The starting design is a 72-residue helical minibinder, modelled against a haloacid dehalogenase from Actinopolyspora. Nothing here has been tested at the bench: the structures and every change in binding are computed predictions.

Target: MRTALSALVTDYGGVLDDHGTEQPGARAPLLVRLGELRERGVATALLSNGNSVPPEVADAGVLDVMVLSAEVGTSKPDPAIYHLTAEFLGVSPRNCVFVDDVARNVSAAVRTGMVGVLHRDVASTLDELAVLFE

Starting design: MSEEEEDEESYIELAIEYADQVEEFLSNGNYEEAKEAIEDFKEVMSKITDEIIYQALYLIFLFVAKKLERKL

In silico complex, binder last:
């Protein structure tokens, strides 16, 4: 049995705000999944190159850590922000799954030892997360 | 950054792009192209010397290979 993946680090833009085929008014599917994983004991973080978090995400109660590049002075794809995020979560990068829709950001996460997931669509990402966190 | 370290960074980027291509080919029913992209992924992954990075990429390889297997 491999050492457990115990944390999920995700982007907001193009990932958590992707509604896929869900009806208007429903919570974004990946935001729902994030909460489900957190209830199972997975540590959860937002890692965004933006400078704010929408209240809908911040108040959802699904994130243990929120890392914004504007607040920490470094950004994706700089390896420092991935290490800082893992440190805030209290885990090693090798225990993290990282989800982002920008290939360069995913590659940088892999370089630090995280398992990288390039987000294309909600169904594919949910499928991959189910396998990684079984 | 040494030339060998720069090459490994490029291999990681290629691996992520090949995994993305596998997903795209599978969604379009292009199973032969998906097989070729998986082989390209394997080749690039074989050039990775850092064991932790290799293991992270290997998990992604298993995912895309299993997904192709289910389509066949």
């Amino acid at each position: 049995m491999r050492t457990a993946l115990s944390a999920l680090v995700t982007d907001y833009g193009g990932v958590l705000d992707d509604h896929g085929t869900e009806q208007p008014g429903a919570r974004a599917p990946l935001l729902v999944r994030l909460g489900e994983l957190r209830e199972r004991g997975v540590a959860t973080a937002l890692l965004s190159n933006g400078n704010s978090v929408p209240p809908e995400v911040a108040d959802a109660g699904v994130l243990d850590v929120m890392v914004l590049s504007a607040e920490v002075g470094t950004s994706k794809p700089d390896p420092a922000i991935y290490h800082l995020t893992a440190e805030f979560l209290g885990v090693s990068p090798r225990n993290c799954v990282f989800v982002d829709d920008v290939a360069r950001n995913v590659s940088a996460a892999v370089r630090t030892g995280m398992v990288g997931v390039l987000h294309r669509d909600v169904a594919s990402t949910l499928d991959e997360l189910a396998v990684l966190f079984e | 950054m040494s030339e060998e370290e720069e090459d490994e960074e490029s291999y990681i980027e290629l691996a992520i792009e090949y995994a993305d291509q596998v997903e795209e080919f599978l969604s379009n029913g292009n199973y032969e192209e998906a097989k070729e992209a998986i082989e390209d992924f394997k080749e690039v992954m074989s050039k990775i010397t850092d064991e932790i990075i290799y293991q992270a990429l290997y998990l992604i390889f298993l995912f895309v290979a299993k997904k192709l297997e289910r389509k066949l």

The binder meets the target with helices 1 and 3. Its I12, I16, A56, L57 and I60 cover a largely nonpolar patch that includes the target's V106, V110, V115 and L118, while its F63 reaches target V131. Around this patch, binder E9 and D20 form salt bridges with target R111 and R120, respectively.

All substitutions are in the binder. Each mutant is built from and compared with the best design so far, called the parent.

Problem: What does E23G, in helix 1, do to binding?

Solution: The mutant is predicted to bind worse, and it cannot be placed reliably on the target. E23 hydrogen-bonds to target S124 but also lies near the like charge of target E128. Glycine removes both interactions, and its flexibility may weaken the helix.

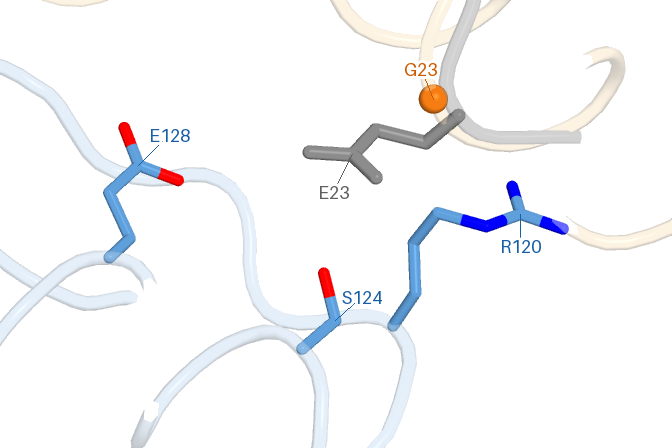
E23G, overlaid on the parent's pose near target R120, S124 and E128, with the old side chain gray, the new residue orange and the target's residues blue. Throughout, dashed lines are the polar contacts of just the one model drawn; the text follows the consensus of the predictions, so the two can differ.

Problem: How do E13K and E24K in helix 1 fare together with I53Q in helix 3?

Solution: Predicted binding is worse, with no dependable pose. In the parent, E13 grazes target S107, E24 rests against target R120 and I53 against target R111. Adding positive charge near arginine could be costly, as could making position 53 polar, but the effects cannot be separated.

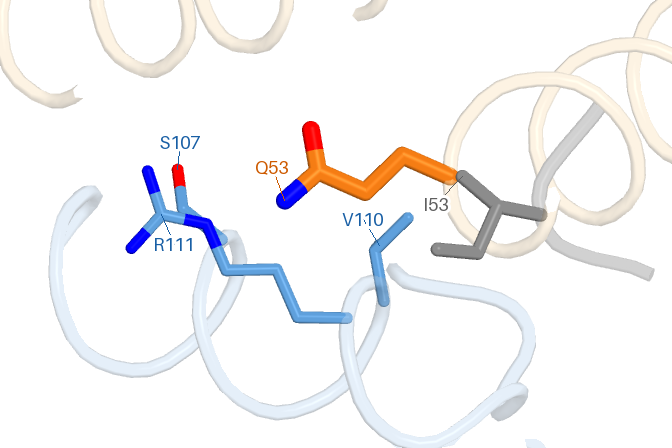
I53Q beside target S107, V110 and R111.

Problem: What happens with L57A and I60L, both in helix 3?

Solution: This pair is expected to bind worse, and its position on the target becomes uncertain. L57 covers target V110, and I60 covers target V115. Alanine may leave a hollow, while leucine changes the shape presented to the target's strand.

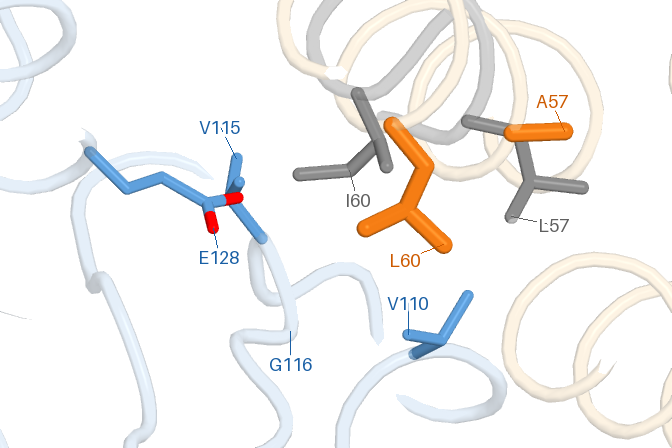
L57A and I60L, overlaid on the parent's pose near target V110 and V115.

Problem: What follows from D20Y in helix 1 plus A56L in helix 3?

Solution: The model predicts worse binding and finds no convincing placement. D20 touches target L118 and pairs with target R120, while A56 sits against target V115. Tyrosine cannot keep the salt bridge, and leucine may crowd a space that suits alanine.

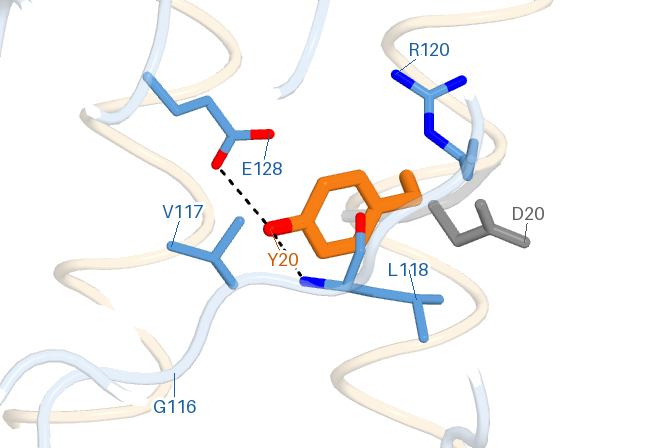
D20Y near target L118, R120 and E128.

Problem: How does helix 3 respond to I52S, I60N and K67Q?

Solution: Binding is predicted to be worse, again without a trustworthy pose. I52 lies against target R94 and G113, I60 meets target V115, and K67 only skims target S124 and D127. Replacing both isoleucines with short polar residues plausibly takes away useful packing.

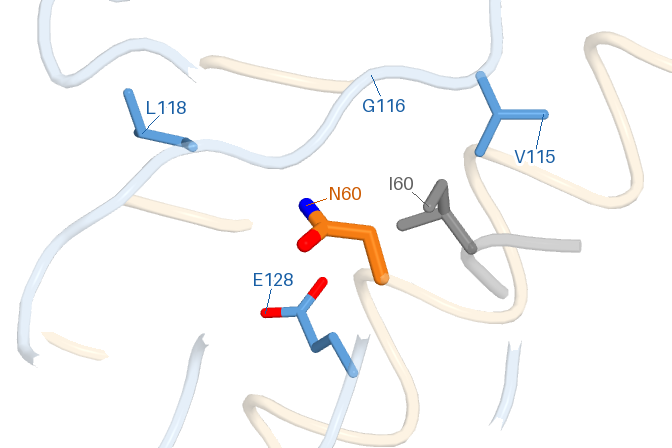
I60N near target V115, G116 and E128.

Problem: What about E9L and E23R in helix 1, with I52K in helix 3?

Solution: The mutant is predicted to bind worse, and no clear arrangement emerges. It gives up the salt bridge from E9 to target R111 and replaces E23, the partner of target S124. It also puts a positive charge where I52 meets target R94. Which change matters most is unresolved.

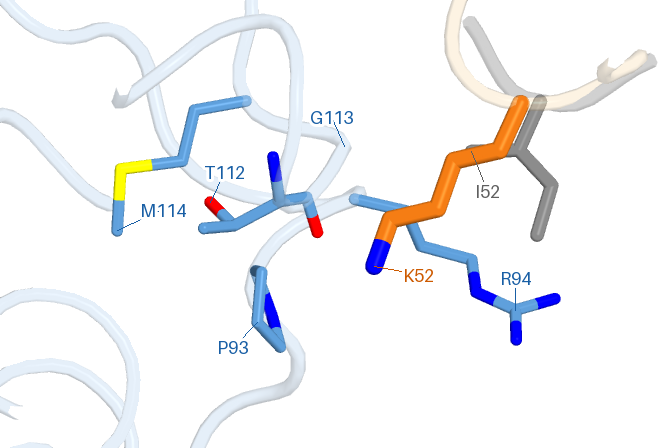
I52K, overlaid on the parent's pose near target R94 and G113.

Problem: What does I60R do by itself in helix 3?

Solution: It is predicted to bind better, and this mutant becomes the parent. Arginine keeps the isoleucine's contact with target V115 and adds a salt bridge to target E128. Its long stem and charged tip seem to suit a nonpolar spot with an acid nearby.

The pose also shifts. Binder E5 gains a backbone hydrogen bond to target R111, E8 forms a salt bridge with that arginine, and A56 meets target G113. Meanwhile, binder I16 and D20 ease away from target V106 and L118, and E23 loses its bond to target S124.

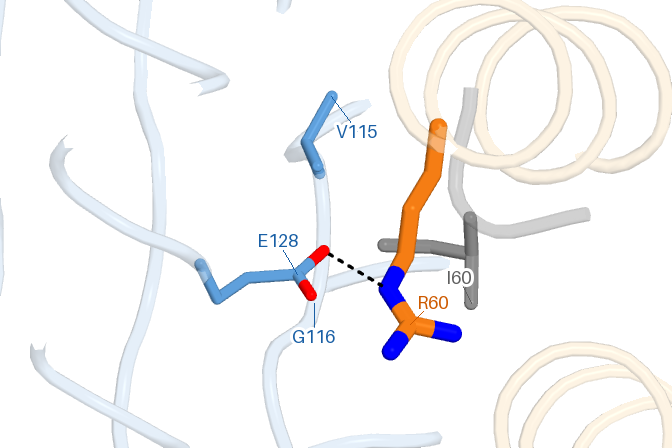
I60R with target V115, G116 and E128.

Problem: What is the effect of E17L in helix 1?

Solution: The prediction is for worse binding. E17 brushes target R120, whereas leucine finds no consistent partner. Elsewhere, binder L59 gains contact with target L5, and binder E5 loses its backbone bond to target R111. These small changes offer no clear explanation.

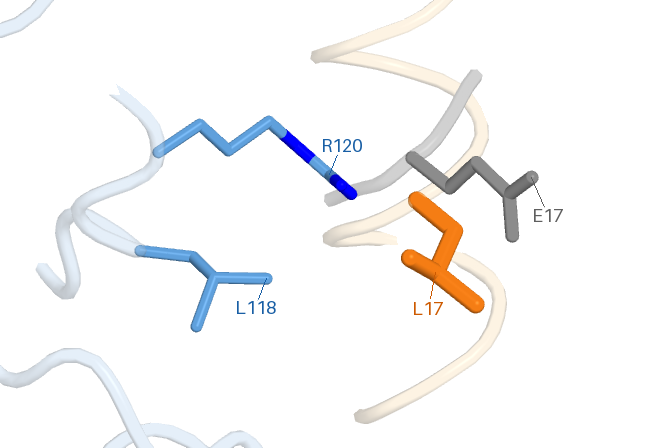
E17L near target L118 and R120.

Problem: How does S2T, in the opening loop, fare with Q55D in helix 3?

Solution: Together they are predicted to bind better, and both pass into the parent. Position 2 stays clear of the target, and D55 makes no lasting contact where Q55 grazes target R94. An acid near that arginine could be favorable, but the contacts do not account for the gain.

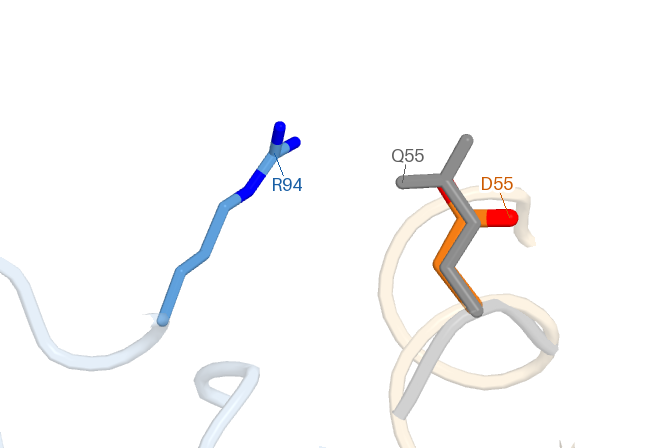
Q55D near target R94.

Problem: What comes of L59M and F63I in helix 3?

Solution: Modelled binding gets worse. M59 keeps the leucine's contact with target V115 but trades target L5 for A4. F63 reaches target L5, V131 and L132, whereas I63 retains only L5, so lost contact with the target's last helix may matter. Binder R60 gains a hydrogen bond to the backbone of target G116, but binder D20 approaches the like charge of target E128.

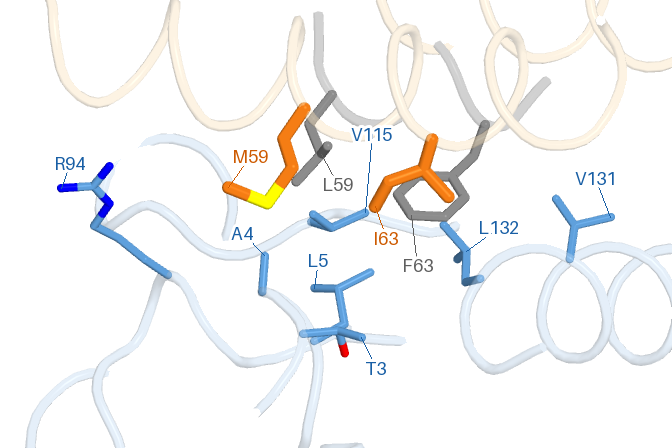
L59M and F63I among target A4, L5, V115, V131 and L132.

Problem: What happens when helix 3 takes I52E and K67V?

Solution: The mutant is predicted to bind far worse, with no reliable pose. I52 now only skims target R94 and the stretch from V110 to G113, while K67 lies against target V131. Valine shortens that reach and drops a positive charge facing an acidic helix, although I52E may be just as responsible.

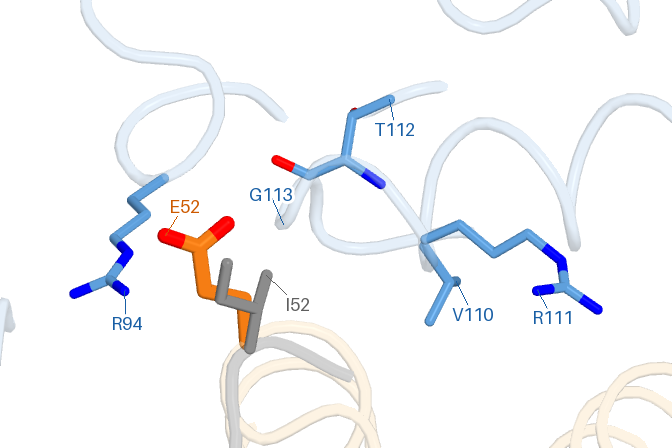
I52E, overlaid on the parent's pose near target R94, R111 and G113.

Problem: How do E5I in helix 1 and F63D in helix 3 affect binding?

Solution: Far worse binding is predicted, and the model cannot settle on a placement. E5 makes a backbone hydrogen bond to target R111, and F63 nestles among target L5, V131 and L132. Burying aspartate among those nonpolar residues is the likelier problem, though it is not tested alone.

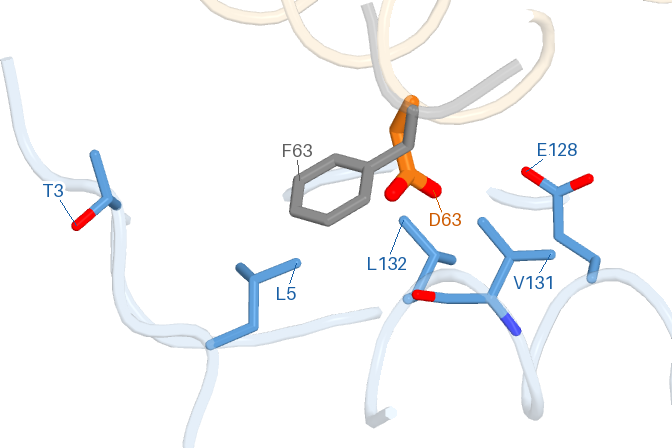
F63D, overlaid on the parent's pose near target L5, V131 and L132.

Problem: What if helix 1 carries E8M, I12V and E23R?

Solution: Predicted binding is about the same, so the parent stays. R23 turns repulsion from target D127 and E128 into a salt bridge with E128. However, M8 gives up the salt bridge to target R111, and V12 loses that arginine while keeping target S107 and V110. Binder E9 also loses its bridge to R111, and F63 leaves target L5. Gains and losses may cancel.

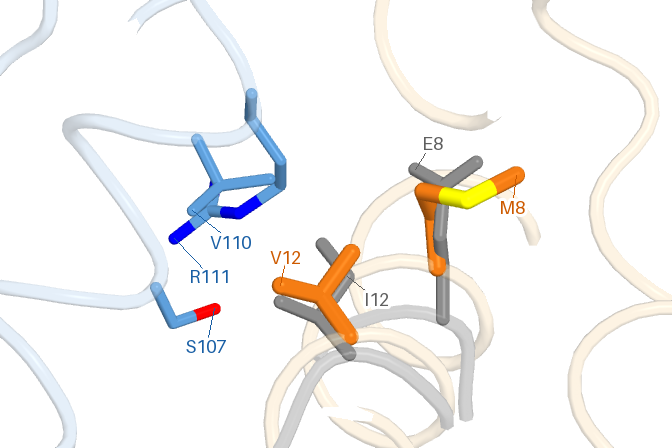
E8M and I12V beside target S107, V110 and R111.

Problem: And what of E13R with E23D, also in helix 1?

Solution: The model predicts essentially unchanged binding, and neither substitution is kept. R13 leans against target R104, which E13 only brushes, while D23 remains near the like charge of target E128. Neither adds a favorable charge pair, which may explain the level result.

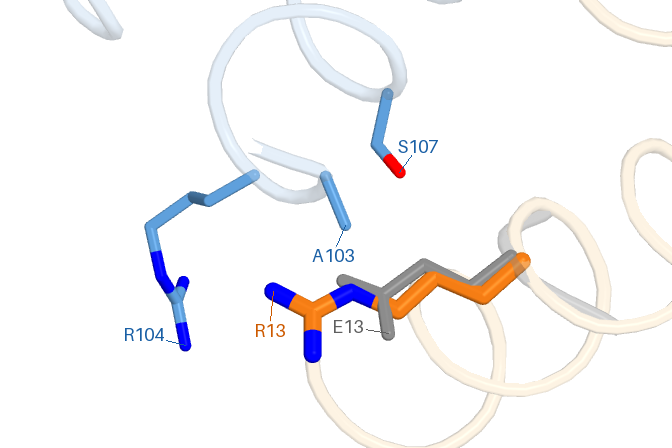
E13R near target A103, R104 and S107.

Problem: What do I53L and R70E do in helix 3?

Solution: This mutant is expected to bind far worse and has no credible pose. I53 rests against target R111, and R70 forms a salt bridge with target E134. Swapping that attraction for repulsion is a plausible cause, but leucine's different branching may contribute.

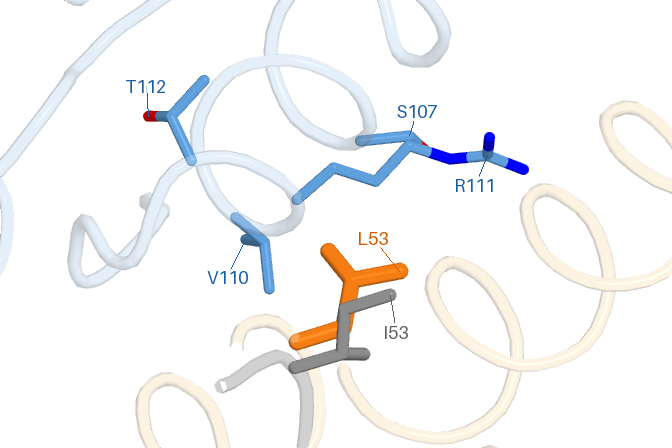
I53L, overlaid on the parent's pose near target V110 and R111.

Problem: How do I16V and E17L in helix 1 combine with F63A in helix 3?

Solution: The combination is predicted to bind better and becomes the parent. V16 sits snugly against target V106 and L118, which I16 only grazes in the parent. L17 lightly touches target A103 and L118 instead of R120. A63 lets go of target L5 but keeps V131 and L132.

Elsewhere, binder E13 gains target A103 and S107, and D20 regains target L118. Binder E9 loses its salt bridge to target R111, while A56 and K67 loosen from target G113 and V131. Smaller side chains may let the helices seat more closely. E17L alone is predicted to bind worse, so it either depends on its companions or is outweighed by them.

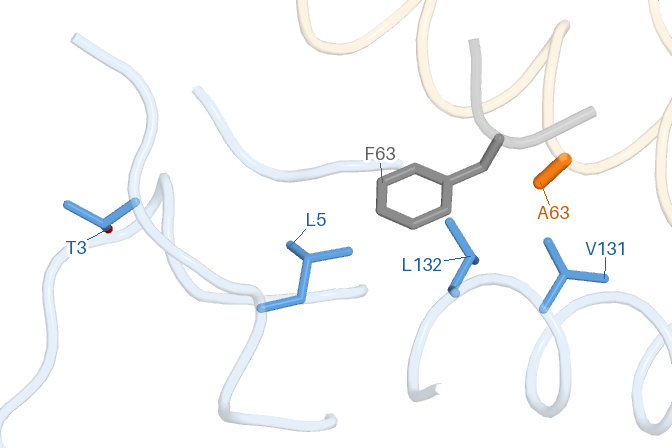
F63A near target L5, V131 and L132.

Problem: What results from E9Q in helix 1 and V64A in helix 3?

Solution: Better binding is predicted, and both substitutions are kept. E9 only skims target R104 and R111 in the parent, whereas Q9 hydrogen-bonds to R111. A64 drops the valine's faint contact with target E128.

Binder D55 now forms a salt bridge with target R94, V16 reaches target S107, and A56 returns to target G113. Binder E13 withdraws from target A103 and S107, and D20 lies less closely against target R120. The gain may come from this resettling as much as from the new hydrogen bond.

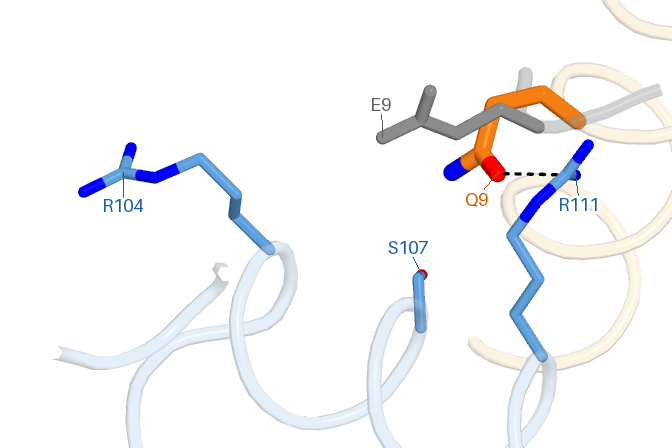
E9Q with target R104, S107 and R111.

That mutant is the best design overall, carrying S2T, E9Q, I16V, E17L, Q55D, I60R, F63A and V64A. It is predicted to bind far better than the starting design, with a confidently modelled interface.

Final design: MTEEEEDEQSYIELAVLYADQVEEFLSNGNYEEAKEAIEDFKEVMSKITDEIIYDALYLRFLAAAKKLERKL

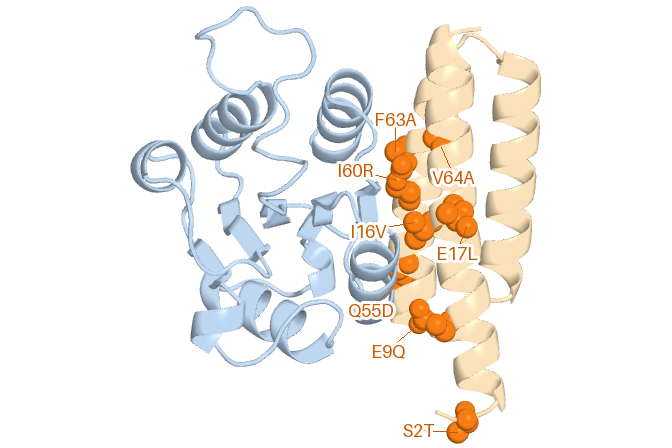
The final complex, with the target pale blue, the binder pale orange and the side chains that differ from the start as orange spheres.

For this target, the predictions favor a nonpolar center of modest bulk. Binder I12, V16 and L57 cover the area around target V106, V110 and L118, and I53 rests on target R111. Binder L59 meets target L5 and V115, while alanines at 56 and 63 fit against target G113 and L132. The clearest single lesson is arginine at position 60, which covers target V115 while pairing with target E128.

Around the rim, the predictions favor complementary polar groups. Binder D20 and E24 pair with target R120, D55 with target R94, and Q9 with target R111. Binder K67 pairs with target E128, while K66 and R70 pair with target E134.

The predictions argue against glycine at binder position 23. They also caution against acids at 63 or 70, polar replacements for I52, a shortened L57 or K67, and bulky residues at 20 and 56, though those warnings come from combined substitutions and are less certain.